The target is a helix-hairpin-helix domain-containing protein from Congzhengia.

Target sequence: MQNVNRSVIMQPENDVTFDQPQPEAVQSAVPQVININTATKEELMLLSGIGADKAEKIIEYREKEPFKKPKDITKVKGIGEKTYEALADKICVE

Starting binder sequence: DYEELRKKIIAERLEEERVSMIMTLIQIKREAKQNGASKEVEKLIDDMLDIVNDIYMYMIYLVLQ

Predicted starting complex, target first:
């Protein structure tokens, strides 16, 4: 949470709690919703059933044609409807 | 079937742990970038992400066999 004031090491910012994540409306995070058109490989790997290989395939697909709706993720090889149902409330396209 | 239910529960717990570890490594990568880490350090963190993910995906596979 609060990273302290050690410069080189671990806490670049130090006043800390100043950095309060306020409840600011939480724009995203929690919904913890991941945008499948813009997420990094690592962020995609947070999705259930999506490992490194599938995350790479998602990125490859969207580079040719961005996803138009969340369900389009099933167009990626290896991602079927059962996987989508587990992800539907955790992904978005924007 | 009790044994199949047990396998699913363990697999779900492993999945939660996988996600938690990946989130931690993502945060570590962000902090390293902010501190000017070299591309080699970023690559090491990326390799750790892949290794952690592969280990947990493999454990989940074994549990569900």

Nothing here is measured: all structures and binding effects are computational predictions.

Is binding to the target enhanced by the E31N variant?

Result: No, predicted binding is essentially unaltered. Position 31, on the binder's first helix, makes no lasting target contact as glutamate or asparagine. The starting design remains the running best.

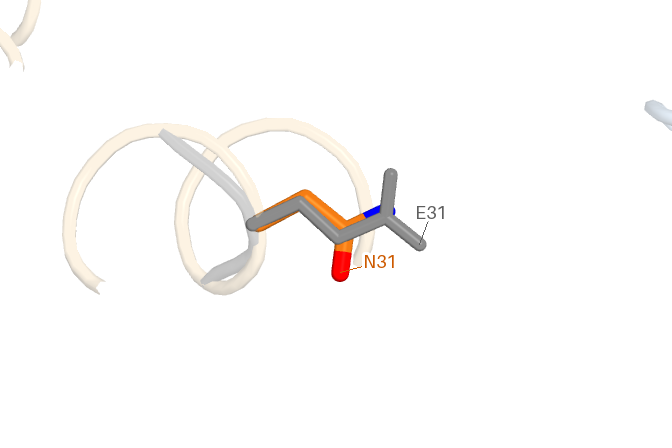
E31N, with the old side chain gray and the new one orange; no target residue, blue in these close-ups, is near enough to appear. Throughout, dashed lines are the polar contacts of just the one model drawn; some don't hold up in repeat predictions, and the text doesn't count them.

What is the consequence of I22L+L49I for target engagement?

Result: Probably stronger engagement, by prediction. On the first helix, L22 rests against target M45 and L46, as isoleucine did. On the second, I49 keeps the contact with target E42 and adds M45, while binder M57 gains contacts with target I50 and G51. Reshaping these hydrophobic side chains may seat the helices better, though neither edit can be credited alone. Both enter the running best.

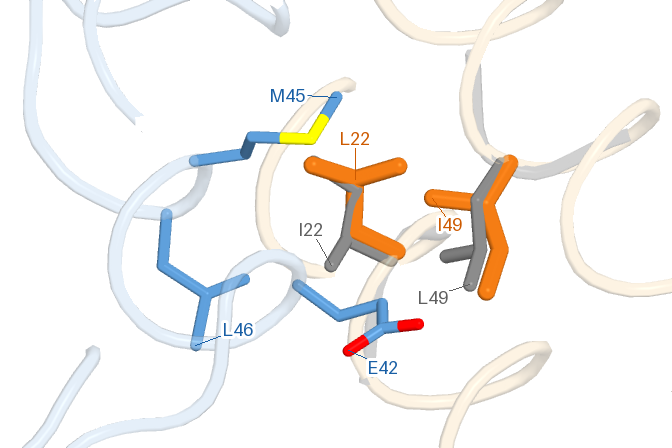
I22L+L49I with target E42, M45 and L46.

How does binding shift, if at all, with N53R?

Result: Predicted binding shifts sharply downward. Binder N53, on the second helix, lies against target M45, and with arginine no reliable bound arrangement emerges. A long, charged side chain may fit poorly beside that methionine. N53 stays.

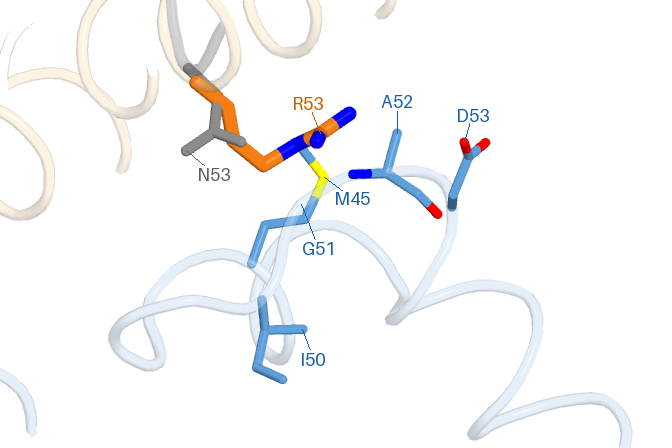
N53R with target M45, I50, G51, A52 and D53.

Would the binder bind better or worse after M57F?

Result: Better, as modelled. On the second helix, methionine touches target loop residues G49, I50 and G51, while phenylalanine touches just G49 and I50. Glycine leaves the backbone exposed, so a flat, rigid ring may fit here better than a flexible chain. F57 is carried forward.

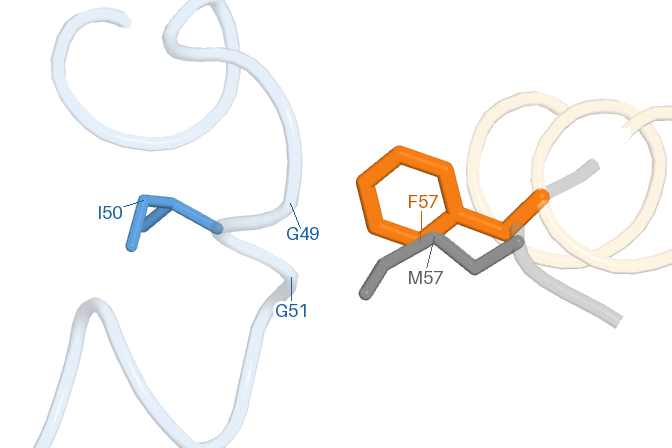
M57F with target G49, I50 and G51.

Could F57Y cost the binder some of its grip?

Result: Yes, the predicted grip loosens greatly. Tyrosine makes a hydrogen bond to the backbone of target G49 but gives up the ring's snug contact with G49 and I50. Accommodating the hydroxyl seems to cost more than the bond returns. F57 stays.

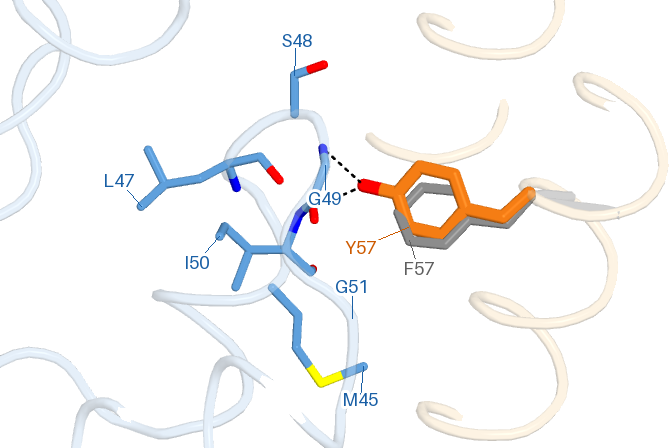
F57Y with target M45 and loop residues L47 to G51.

Does E16P+R30G weaken or strengthen binding?

Result: It weakens predicted binding severely. Binder E16 has no persistent target contact, but R30 forms a salt bridge with target E43, and the variant cannot be placed with confidence. Glycine removes that charge, and both proline and glycine can destabilize the first helix, so either edit could be responsible. Neither is kept.

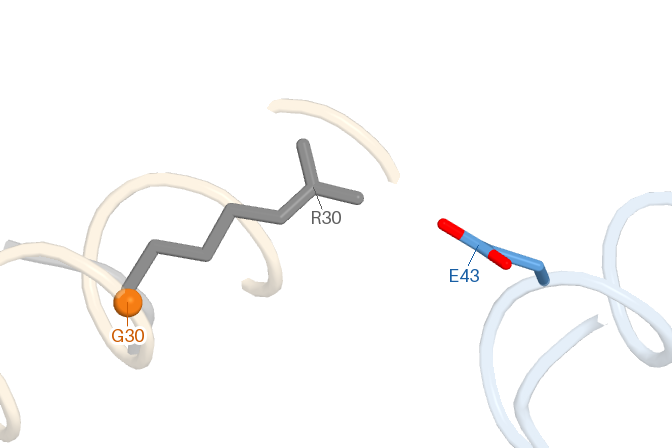
R30G with target E43.

Is binding enhanced by the F57D variant?

Result: No, it is predicted to be greatly diminished, and the bound position becomes uncertain. Aspartate replaces the ring lying on target G49 and I50 with a short, charged group. Together with tyrosine's result, this suggests that the loop prefers a nonpolar partner. The running best keeps F57.

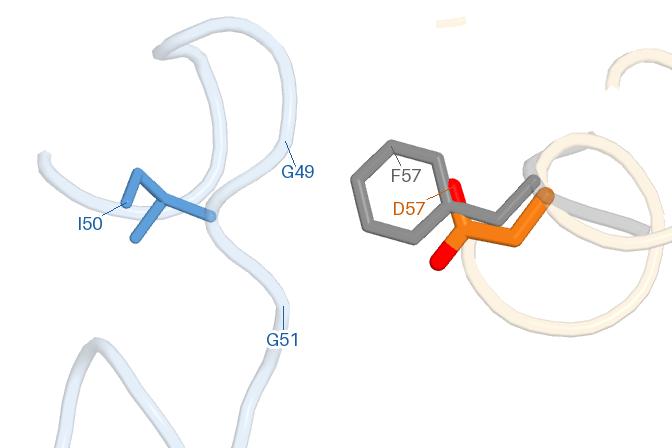
F57D with target G49, I50 and G51.

What does E16K do to target engagement?

Result: Probably no change in predicted engagement, although the binder sits somewhat differently. Neither side chain holds a contact with the target, which may be why this first-helix position tolerates charge reversal. The edit is not adopted.

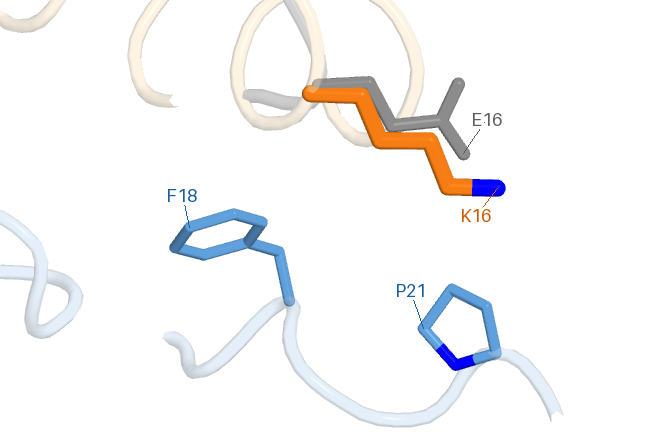
E16K with target F18 and P21.

Which way, if any, does binding shift with S20F+D46K?

Result: It shifts downward in the prediction. Binder position 20 has no stable target contact before or after. On the second helix, lysine removes the like-charge pairing of D46 with target E42, but only grazes target K41, itself positive. The binder moves, and its I49 loses contact with target M45. The two edits' effects cannot be separated, and both are dropped.

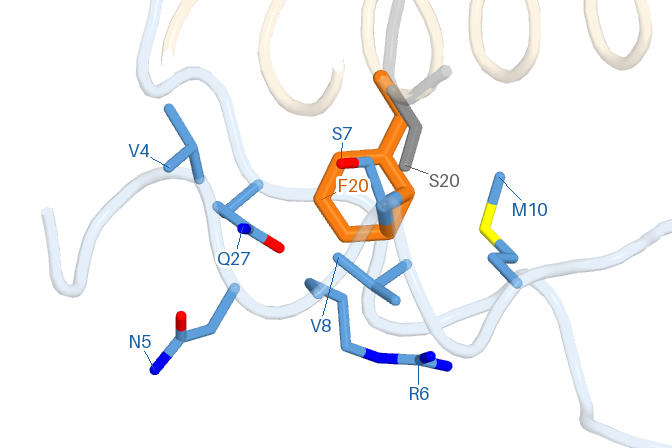
S20F with target V4 to V8, M10 and Q27.

Would the binder bind better or worse after M23S?

Result: Much worse, apparently, with no dependable complex predicted. Binder M23 reaches from the first helix to target A29 and L46. Serine is probably too short and polar to cover that hydrophobic surface. M23 stays.

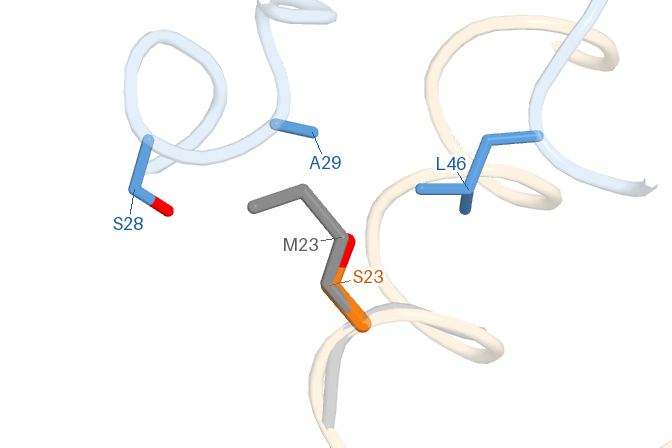
M23S with target S28, A29 and L46.

Could R18G loosen the binder's grip?

Result: Yes, the modelled grip loosens drastically, leaving the placement in doubt. Binder R18, on the first helix, hydrogen-bonds to the backbone of target M45, L46 and L47, where a helix ends. Arginine suits the free carbonyls at such ends, whereas glycine cannot reach them and may also weaken the binder's helix. R18 is retained.

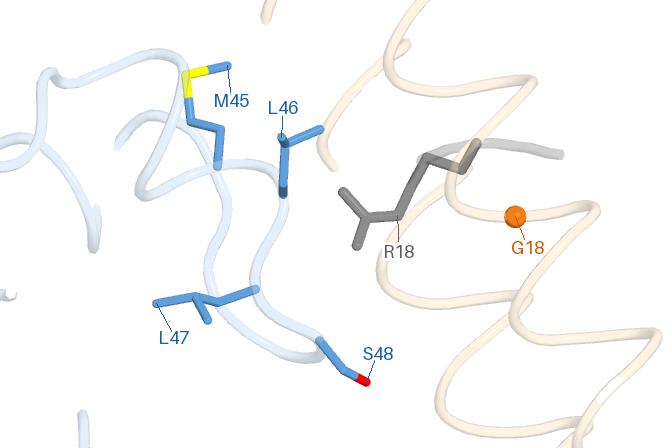
R18G with target M45, L46, L47 and S48.

Does D46H weaken or strengthen binding?

Result: It weakens predicted binding markedly. Histidine removes the negative charge near target E42, and both touches and hydrogen-bonds to target K41. These favorable-looking contacts do not explain the loss. The edit is set aside.

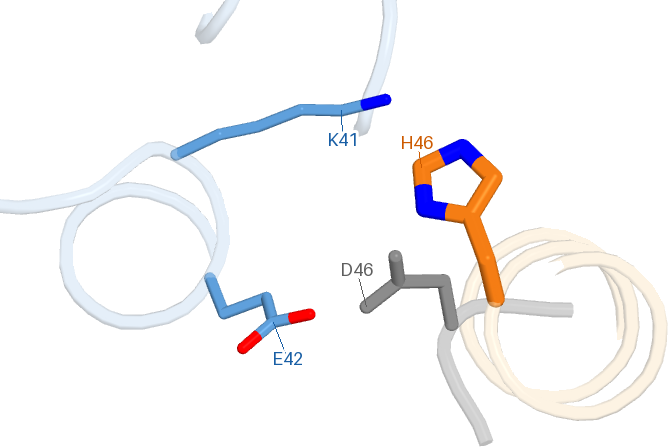
D46H with target K41 and E42.

Is binding enhanced by the V19Y+K29N variant?

Result: No, computed binding is diminished. On the first helix, tyrosine meets target L46 more fully than valine, but asparagine loses K29's salt bridge with target E42. As the binder moves, its R30 switches from target E43 to E42, and its R18 and L22 lose their hold on target M45. New contacts, binder R18 with target S48 and binder I26 with target M45, apparently do not compensate. Neither edit can be blamed alone, and neither is kept.

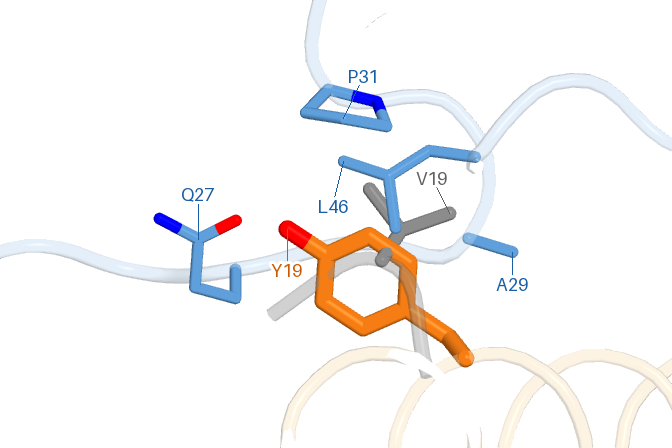
V19Y with target Q27, A29, P31 and L46.

What follows from L22N for target engagement?

Result: Probably far weaker engagement, as the prediction yields no trustworthy complex. Binder L22 covers target M45 and L46. Asparagine is similar in size but polar, so the loss likely reflects a need for hydrophobic contact. L22 stays.

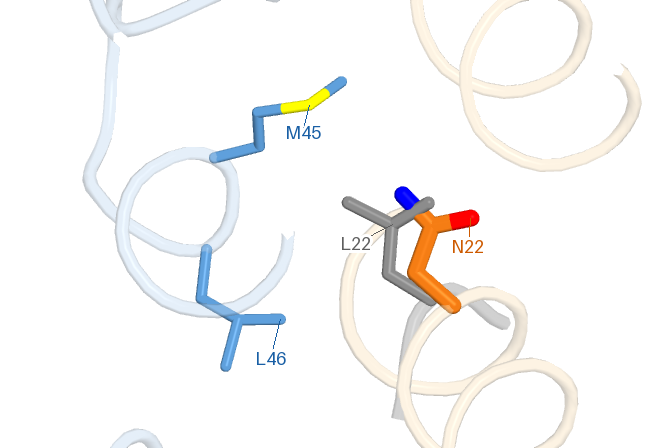
L22N with target M45 and L46.

How does binding shift, if at all, with D46S?

Result: Predicted binding shifts upward. Serine replaces the repulsion between binder D46 and target E42 with a hydrogen bond to that glutamate. Histidine also removes the negative charge yet fares badly, as does lysine alongside S20F, so small size and a well-placed hydroxyl probably matter too. S46 joins the running best.

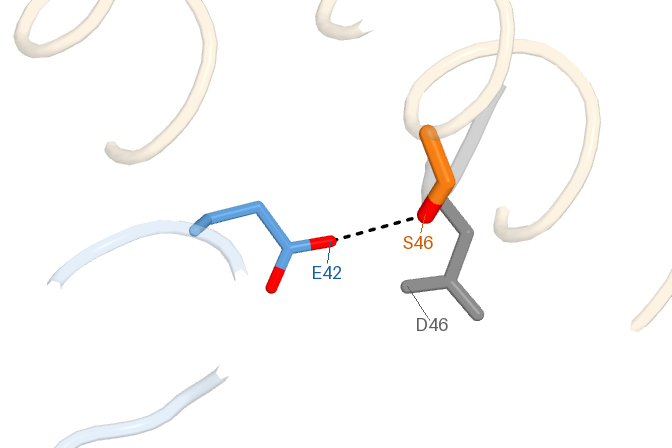
D46S with target E42.

Would the binder bind better or worse after D50V?

Result: Better, according to the prediction. On the second helix, aspartate forms a salt bridge with target K41 and touches target A52, while valine keeps only the A52 contact. A nonpolar neighbor for that alanine may be worth more than the ion pair. V50 is carried forward.

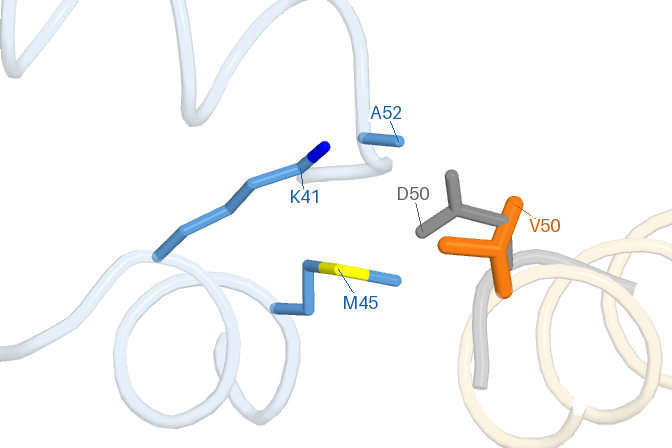
D50V with target K41, M45 and A52.

Could I51T cost the binder some of its grip?

Result: No, the expected grip stays about as before. This second-helix position makes no sustained target contact with either side chain. The running best is unchanged.

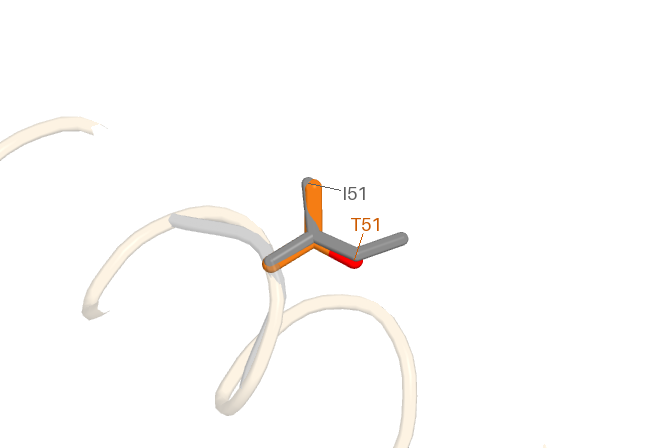
I51T, with no target residue close enough to be drawn.

The best design overall carries I22L+D46S+L49I+D50V+M57F. It is predicted to bind far better than the start, with a confidently modelled interface.

Final binder sequence: DYEELRKKIIAERLEEERVSMLMTLIQIKREAKQNGASKEVEKLISDMIVIVNDIYFYMIYLVLQ

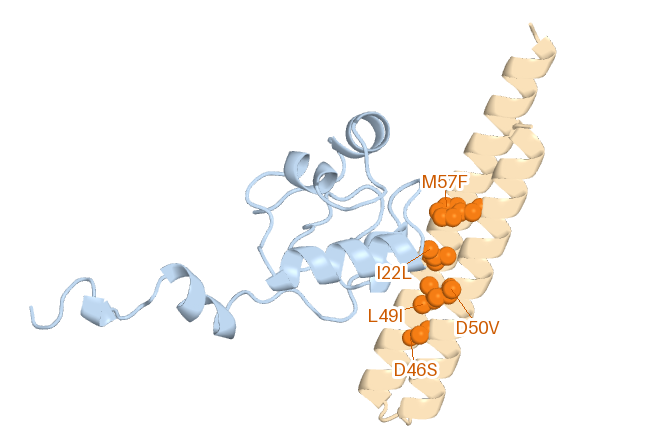
The final complex, with the target pale blue, the binder pale orange and the changed side chains as orange spheres.

The predictions favor a binder that covers target M45 and L46 with hydrophobic side chains, here L22 and M23, supported by I26 and I49, which also lie against target E42. They favor a nonpolar ring, binder F57, on target G49 and I50, and a small hydrophobic residue, binder V50, against target A52.

Around this core, the favored design uses R18 to hydrogen-bond to the target backbone at M45 and L46, and keeps N53 against target M45 and E15 against target S48. Binder K29 and R30 pair with target E42 and E43, though neither is tested alone. Binder position 46 does best with a small, neutral hydrogen-bond donor facing target E42.

The predictions argue against polar replacements at binder positions 22, 23 and 57, arginine at 53, glycine at 18, and an acidic or bulky residue at 46. An added hydrogen bond does not guarantee a predicted gain, and the single edits away from the contacts, at binder positions 16, 31 and 51, make little difference.